Antibody mutations at the surface of a Roadblock/LAMTOR2 domain

A lysine heads the loop at the centre of this site, followed by a leucine, an isoleucine and a glutamate, so that opposite charges flank a hydrophobic pair. The target is a Roadblock/LAMTOR2 domain-containing protein from unclassified Nitrososphaerota, possibly just one domain of it, and the binder is an antibody Fv.

Target sequence: MASKIENLEYVCKKIMDVDPTIRFVGVVNGKGKLIEGGPKQGVKPLVDQKESEMVLMEIALMARLRREHDIHLGPVNFTVSHREKVVLMTFPAGNDTIYVSATKEIDLGKVPFNISQILSSDIKK

Starting design: VH: QVQLQESGAEVMKPGASVKISCKATGYNFTRSVLEWMKQRPGGGLEYIGEILPSTGKAYYNEKFKGKATFTADTSSNTAYMQLSSLTSEDSAVYYCARRHRGEEYWGQGTTLTVSS VL: DIELTQSPATLSVTPGDSVSLSCRASQSVYSLLHWYQQKSHEPPRLLIKYATDLESGIPSRFSGSGSGTDFTLSINSVETEDFGMYFCGQHSLHSRTFGGGTKLEIK

The two are predicted to dock like this:
Amino acid sequence: MASKIENLEYVCKKIMDVDPTIRFVGVVNGKGKLIEGGPKQGVKPLVDQKESEMVLMEIALMARLRREHDIHLGPVNFTVSHREKVVLMTFPAGNDTIYVSATKEIDLGKVPFNISQILSSDIKK
Amino acid sequence: QVQLQESGAEVMKPGASVKISCKATGYNFTRSVLEWMKQRPGGGLEYIGEILPSTGKAYYNEKFKGKATFTADTSSNTAYMQLSSLTSEDSAVYYCARRHRGEEYWGQGTTLTVSS
Amino acid sequence: DIELTQSPATLSVTPGDSVSLSCRASQSVYSLLHWYQQKSHEPPRLLIKYATDLESGIPSRFSGSGSGTDFTLSINSVETEDFGMYFCGQHSLHSRTFGGGTKLEIK
Repeated sequence: MASKIENLEYVCKKIMDVDPTIRFVGVVNGKGKLIEGGPKQGVKPLVDQKESEMVLMEIALMARLRREHDIHLGPVNFTVSHREKVVLMTFPAGNDTIYVSATKEIDLGKVPFNISQILSSDIKK
Repeated sequence: QVQLQESGAEVMKPGASVKISCKATGYNFTRSVLEWMKQRPGGGLEYIGEILPSTGKAYYNEKFKGKATFTADTSSNTAYMQLSSLTSEDSAVYYCARRHRGEEYWGQGTTLTVSS
Repeated sequence: DIELTQSPATLSVTPGDSVSLSCRASQSVYSLLHWYQQKSHEPPRLLIKYATDLESGIPSRFSGSGSGTDFTLSINSVETEDFGMYFCGQHSLHSRTFGGGTKLEIK
């Protein structure tokens, strides 16, 4: 019988290995606090600490707002913000959000779906 | 009522190998990462690495590659750490620990003494 | 890779004093900084998780603050049971490290 991995840290490590374009993988709770994850080794942040905290708060707020439409639209599978300098992705995980940033070279036709597959097989409940 | 019970203290000669066990109860051992730490007398804590029992996949801190080897037996809910080629620098207390969504549970520690 | 520097190395206080312990990270650890108490011949005990969140069963006289690189553990009105070693620890995908500790001892 297949086992599911319940440890979010291990899932973050699996997600980090999905593609070389990935820069950061983390778990953001409903209060906008990073509770697991971090940058790929050697990757320098694009923003300072204060701005990073504001991005995490935005992620938590937007996840909450998007859930307001789940009854009619179904739950969000993932979101993508394609910026001039970075691609940001979010994936719902119960009351938490998986946050992934990547370089612009990322294959958006494959990588977000590969990450979703990891999450659906390794994180439940 | 998560509990991690480690094997008893060990006294070993330089050059030998030792295997420390950590038996887990009160949680899903198979699906949870288990960590190992070292604490030398008067020193701080060092992370050795971790294992996921369901897959047997281990990660080792670079400092401990070649020194430590992790295994897990999911039928007995027991993790093992083998330390090879012992030296006096390996004399320490060794802890297993489980971390899950901010919760942490530590074994009682296994004292290893390597006497020359 | 991420170094945690704790200060002071030793604090000598009397019960009832309030104290603050410092932990500084060599690079940002976000909120992934935790505080532990360790008494002689015992494993570390988690006090504060994610820089500020009090662990269940820990007295409210303990509190944590900070994010990024500078973190503080505060004990309001130290009790006799509080004497011992205090460590900060961080974790990231590729690193788990601990500070060198602060010894809280009776004056």

All structures and outcomes here are computed predictions that no experiment has checked. The prefixes H: and L: mark the binder's heavy and light chains, and target residues have no prefix. Numbering runs sequentially along each chain and follows no antibody scheme. Each variant is made from and compared with the parent sequence, the best design so far, and its mutations are kept only where stated.

1. Problem: H:Arg31 lies against Lys4 and forms a salt bridge with Glu6, though it is also near Lys125. L:Ser31 touches Lys33 and hydrogen-bonds to the Leu34 backbone. What does H:R31S + L:S31D do? Solution: Predicted binding is weaker. H:Ser31 only grazes Asn7, while L:Asp31 gives up the serine's contacts and sits near Glu53. Both the lost bonds and repulsion between the acids may contribute.

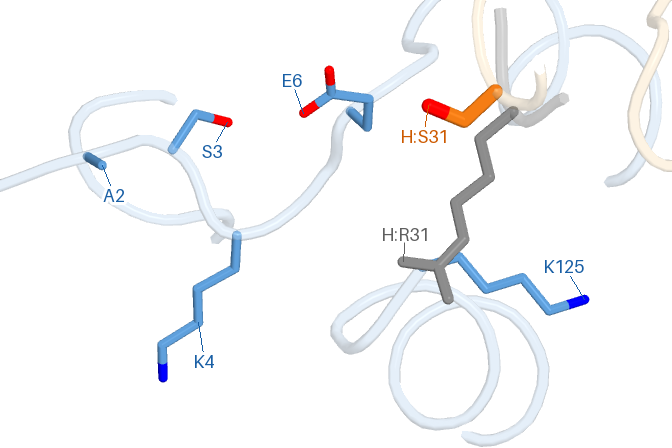
H:R31S beside Lys4, Glu6 and Lys125, with the old side chain gray, the new one orange and target residues blue. Throughout, dashed lines are the polar contacts of just the one model drawn; a bond that most other predictions lack is treated as absent in the text.

2. Problem: H:Leu52 rests on Tyr10, and H:Arg101 pairs with Asp96. How does H:L52G + H:R101I fare? Solution: The pair is predicted to impair binding. H:Gly52 makes a backbone hydrogen bond to Tyr10, and H:Ile101 meets Leu8 and Ile35. These gains apparently fail to repay the loss of the leucine's packing and the salt bridge.

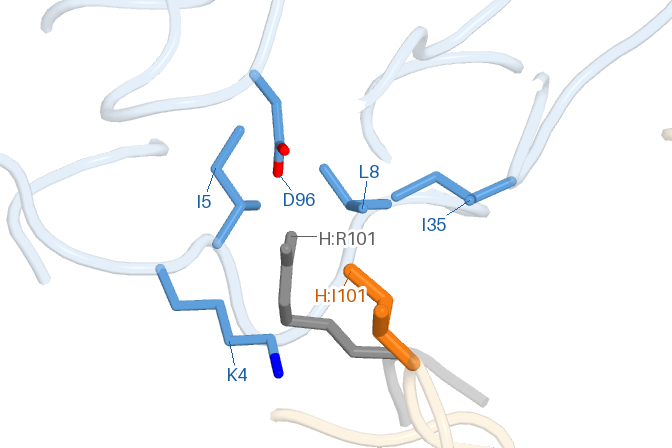
H:R101I with Leu8, Ile35 and Asp96.

3. Problem: L:Leu32 sits against Leu34, Ile35 and Glu36, while L:Tyr50 touches and hydrogen-bonds to Lys33 and Ile35. What follows from L:L32Y + L:Y50I? Solution: Predicted binding is much weaker. The model cannot place the binder reliably, so there are no contacts to explain the result. Crowding by the new tyrosine and loss of the old ring are both possible causes.

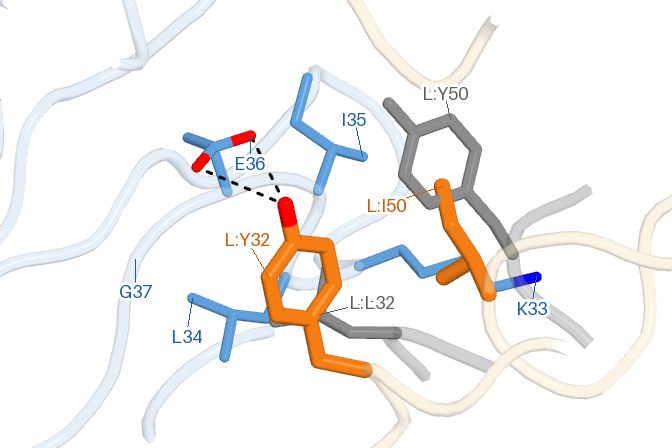
L:L32Y + L:Y50I along the target loop from Lys33 to Gly37.

4. Problem: H:Arg99 forms salt bridges with Glu9 and Glu36. What is the effect of H:R99G? Solution: The mutation is predicted to impair binding. Glycine scarcely reaches Asn7, and new salt bridges elsewhere, H:Arg31 to Asp122 and H:Lys57 to Asp17, do not compensate. The target's glutamates probably favor a positive charge between them.

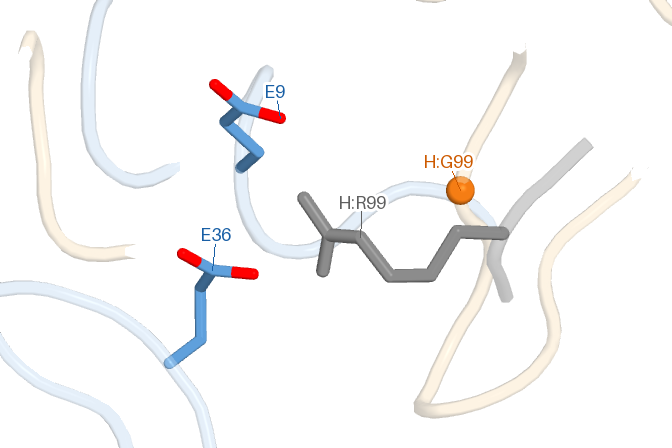
H:R99G with Glu9 and Glu36.

5. Problem: L:Ser92 brushes Glu9 and Gly37. What does L:S92G change? Solution: Predicted binding is about the same, and the parent sequence stays. Glycine keeps only a faint contact with Gly37, suggesting that the serine side chain contributes little.

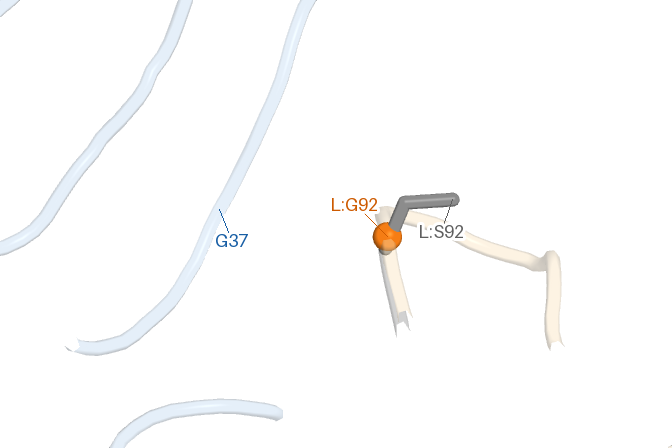
L:S92G beside Gly37.

6. Problem: L:Tyr30 covers Phe24 and Leu34, and L:Leu93 touches Cys12, Met16 and Gly37. How does L:Y30S + L:L93F compare? Solution: This variant has weaker predicted binding. L:Phe93 keeps the leucine's partners and adds Lys13 and Gly38, but L:Ser30 hardly reaches Leu34 or Leu56. Uncovering that hydrophobic patch is a plausible cost, although the phenylalanine could also be responsible.

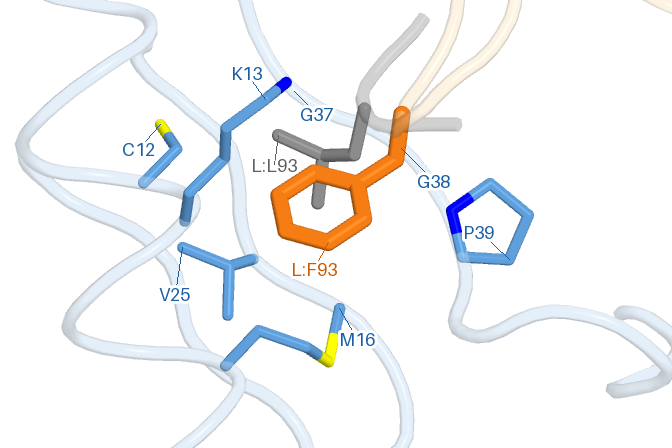
L:L93F with Cys12, Lys13, Met16, Gly37 and Gly38.

7. Problem: H:Thr55 has no steady partner on the target, and L:Tyr30 lies on Phe24 and Leu34. What comes of H:T55Y + L:Y30H? Solution: Predicted binding is essentially unchanged, and neither mutation is kept. H:Tyr55 touches Lys14 and hydrogen-bonds to Tyr10 and Asp17. L:His30 retains Leu34 and bonds to Ser52 but leaves Phe24, while H:Arg99 loses its bridge to Glu9. Gains and losses may cancel.

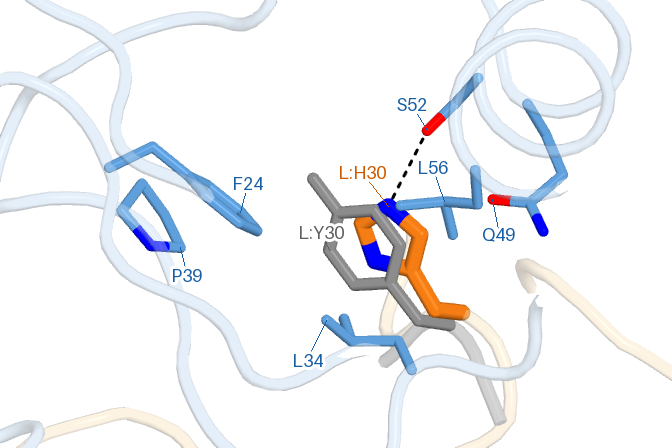
L:Y30H with Phe24, Leu34 and Ser52.

8. Problem: H:Thr30 makes no lasting target contact, while L:Leu93 meets Cys12, Met16 and Gly37. What does H:T30H + L:L93E do? Solution: Together they are predicted to impair binding. H:His30 also finds no partner, and L:Glu93 merely skims Gly37. The likelier cause is a charge placed at a largely nonpolar patch, though the variant does not isolate it.

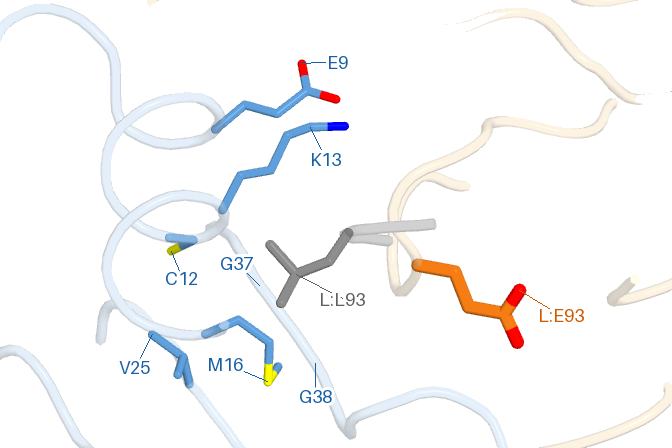
L:L93E with Glu9, Cys12, Met16 and Gly37.

9. Problem: L:Leu32 contacts Leu34, Ile35 and Glu36. What happens with L:L32Y alone? Solution: Predicted binding is much weaker, again with no reliable placement of the binder. This mutation alone is enough to produce a loss like that of variant 3. The space against the loop may be too tight for a rigid ring.

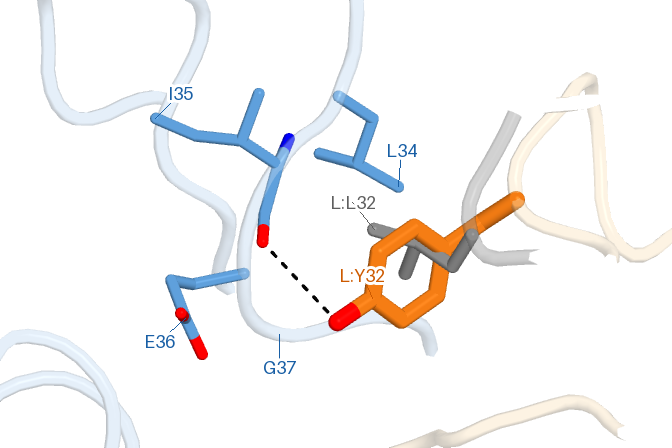
L:L32Y with Leu34, Ile35, Glu36 and Gly37.

10. Problem: L:Tyr50 lies along Lys33 and Ile35, and L:Leu93 touches Cys12, Met16 and Gly37. How does L:Y50W + L:L93M fare? Solution: Predicted binding is stronger, and both mutations enter the parent sequence. L:Trp50 preserves the tyrosine's packing and hydrogen bonds, while L:Met93 keeps the leucine's partners and adds Lys13 and Gly38. A broader ring may cover the loop better, and flexible methionine may follow the surface more closely, but their shares cannot be separated.

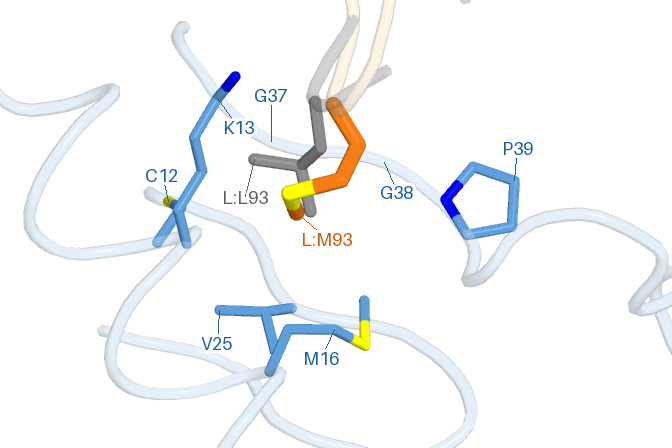
L:L93M with Cys12, Lys13, Met16, Gly37 and Gly38.

11. Problem: H:Arg31 now touches Glu6 and pairs with Asp122, and L:Tyr30 still covers Phe24 and Leu34. What follows from H:R31G + L:Y30W? Solution: There is little change in predicted binding, so the parent sequence stands. H:Gly31 only brushes Asn7, whereas L:Trp30 keeps the tyrosine's partners, reaches Pro39 and hydrogen-bonds to Ser52. The larger ring may offset the lost salt bridge, or neither change may matter much.

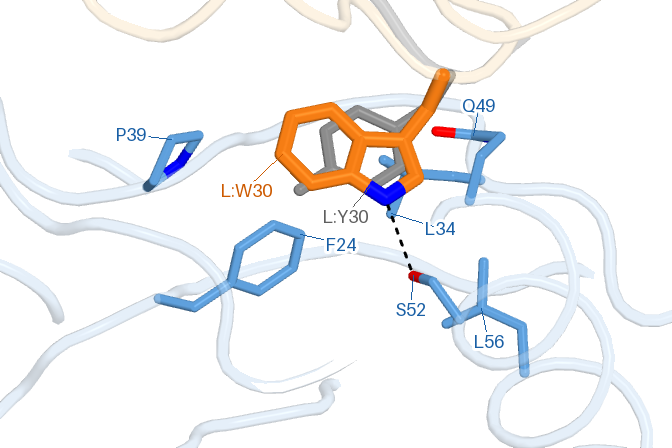
L:Y30W with Phe24, Leu34, Pro39 and Ser52.

12. Problem: L:Ser31 touches Lys33 and bonds to the Leu34 backbone, while L:Leu32 spans Leu34, Ile35 and Glu36. What is the effect of L:S31Y + L:L32H? Solution: The pair is predicted to impair binding severely. L:Tyr31 keeps the serine's contacts and adds Glu53, but L:His32 holds only Leu34. Nearby, L:Tyr30 shifts from Phe24 and Leu34 to Gln49, and L:Trp50 loses its backbone hydrogen bond to Lys33. One or both new rings probably disturb the fit along the loop.

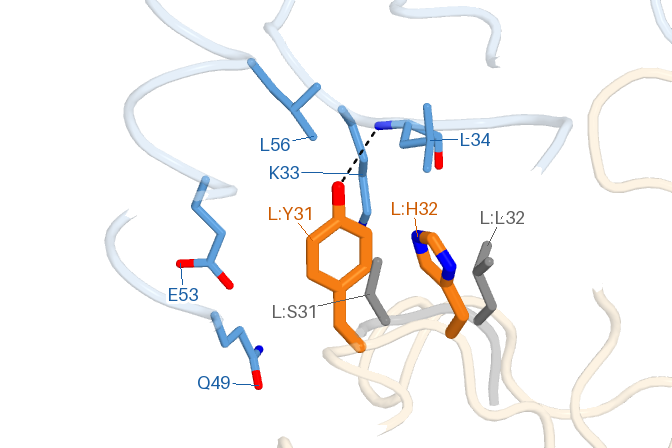
L:S31Y + L:L32H with Lys33, Leu34, Gln49 and Glu53, the old binder superimposed on the new pose.

13. Problem: H:Ser32 lightly touches Glu6 and Asn7, and H:Arg99 bridges Glu9 and Glu36. What does H:S32H + H:R99D do? Solution: Predicted binding is weaker. H:His32 rests on Glu6, while H:Asp99 loses the salt bridges and puts a negative charge near Glu36. The histidine's part is unknown, but variant 4 suggests that losing the arginine is explanation enough.

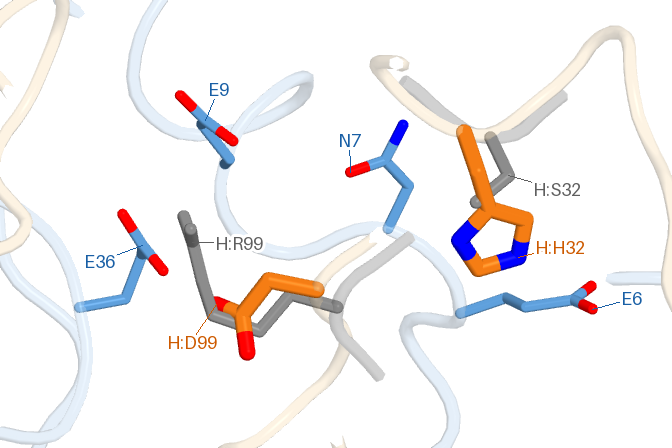
H:S32H + H:R99D with Glu6, Asn7, Glu9 and Glu36.

14. Problem: H:Glu50 forms a salt bridge with Lys13 and lies close to Glu9. How does H:E50V compare? Solution: It is predicted to improve binding and joins the parent sequence. Valine hardly touches either residue, but H:Val33 now meets Glu9, H:Ser32 hydrogen-bonds to Asn7, and H:Arg31 bonds to the Ser121 backbone. Meanwhile L:Ser31 loses its bond to Leu34, and L:Met93 leaves Cys12 and Lys13. Relieving the repulsion from Glu9 seems to be worth more than the salt bridge.

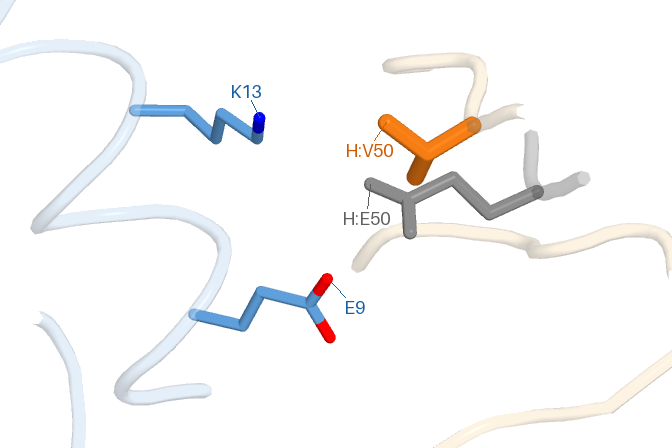
H:E50V with Glu9 and Lys13.

15. Problem: L:Leu32 still lies against Leu34, Ile35 and Glu36. What happens with L:L32V? Solution: Weaker binding is predicted. Valine reaches only Leu34, and although L:His91 gains a hydrogen bond to Glu36, the heavy chain loses bonds to Tyr10 and Ser121. Taken with the tyrosine and histidine variants, this suggests a site that favors both the reach and the shape of leucine.

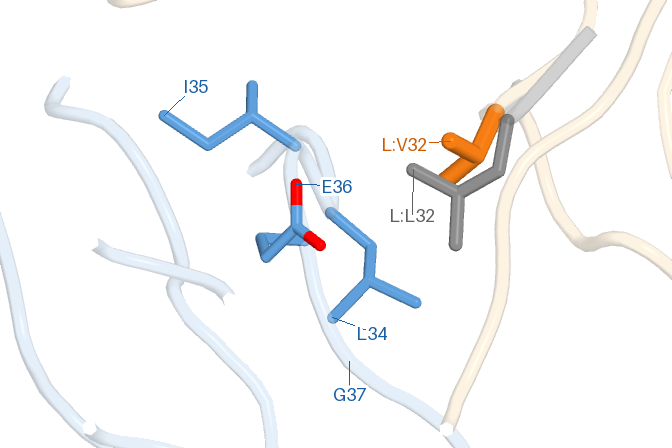
L:L32V with Leu34, Ile35, Glu36 and Gly37.

16. Problem: L:Trp50 touches and hydrogen-bonds to Lys33 and Ile35, and L:Met93 now rests on Pro39 and Gln41. What comes of L:W50Y + L:M93L, which restores the starting light chain alongside H:Val50? Solution: Predicted binding is much weaker. L:Tyr50 lacks the backbone hydrogen bond to Lys33, L:Leu93 returns to Cys12 and Gly37, and neighboring L:His94 loses its contacts with Lys13 and Met16. As a pair, tryptophan and methionine appear to help seat the surrounding residues.

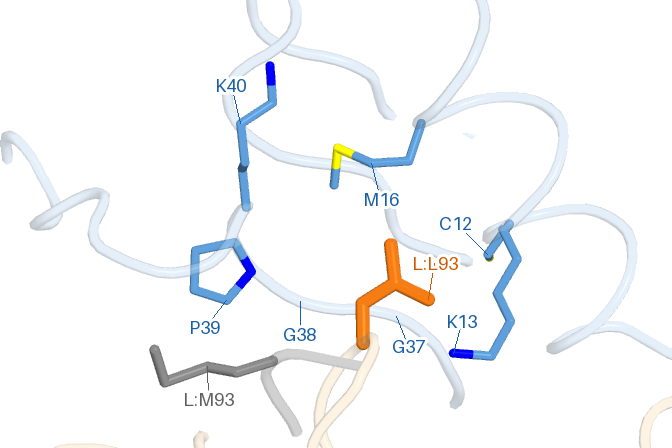
L:M93L with Cys12, Lys13, Met16, Gly37 and Pro39.

The best design overall is variant 14, which carries H:E50V + L:Y50W + L:L93M. Its predicted binding is stronger than that of the starting design, and its interface is modelled with confidence.

Final design: VH: QVQLQESGAEVMKPGASVKISCKATGYNFTRSVLEWMKQRPGGGLEYIGVILPSTGKAYYNEKFKGKATFTADTSSNTAYMQLSSLTSEDSAVYYCARRHRGEEYWGQGTTLTVSS VL: DIELTQSPATLSVTPGDSVSLSCRASQSVYSLLHWYQQKSHEPPRLLIKWATDLESGIPSRFSGSGSGTDFTLSINSVETEDFGMYFCGQHSMHSRTFGGGTKLEIK

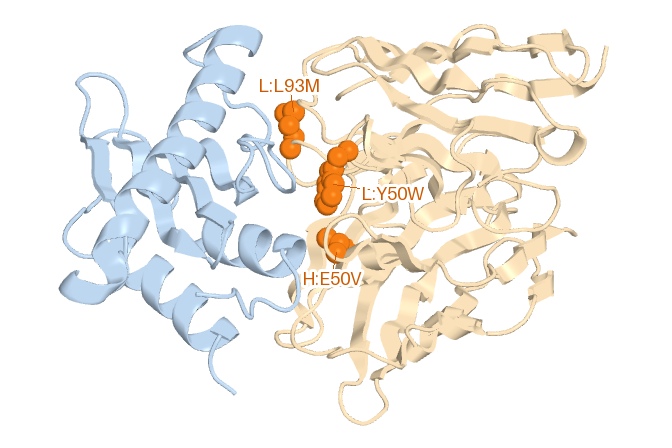
The whole final complex, with the target pale blue, the binder pale orange and the side chains that differ from the start as orange spheres.

The predictions favor a close fit to the target loop from Lys33 to Glu36. L:Leu32 is the most sensitive position tested, with valine apparently too short and tyrosine too bulky. Beside it, L:Trp50 covers Lys33 and Ile35, and L:Asp53, which no variant alters, pairs with Lys33. The tryptophan is favored together with the flexible, nonpolar L:Met93. A ring such as L:Tyr30 seems to suit the patch around Phe24 and Leu34, though that evidence comes only from paired mutations.

On the heavy chain, the predictions favor the positive H:Arg99 between Glu9 and Glu36, and the uncharged H:Val50 over glutamate near Glu9. They also favor retaining H:Leu52 on Tyr10 together with H:Arg101 at Asp96. They argue against rings in place of L:Leu32, against new acids facing Glu36, Glu53 or the patch at Cys12 and Met16, and against assuming that a salt bridge helps when a like charge lies just beside it.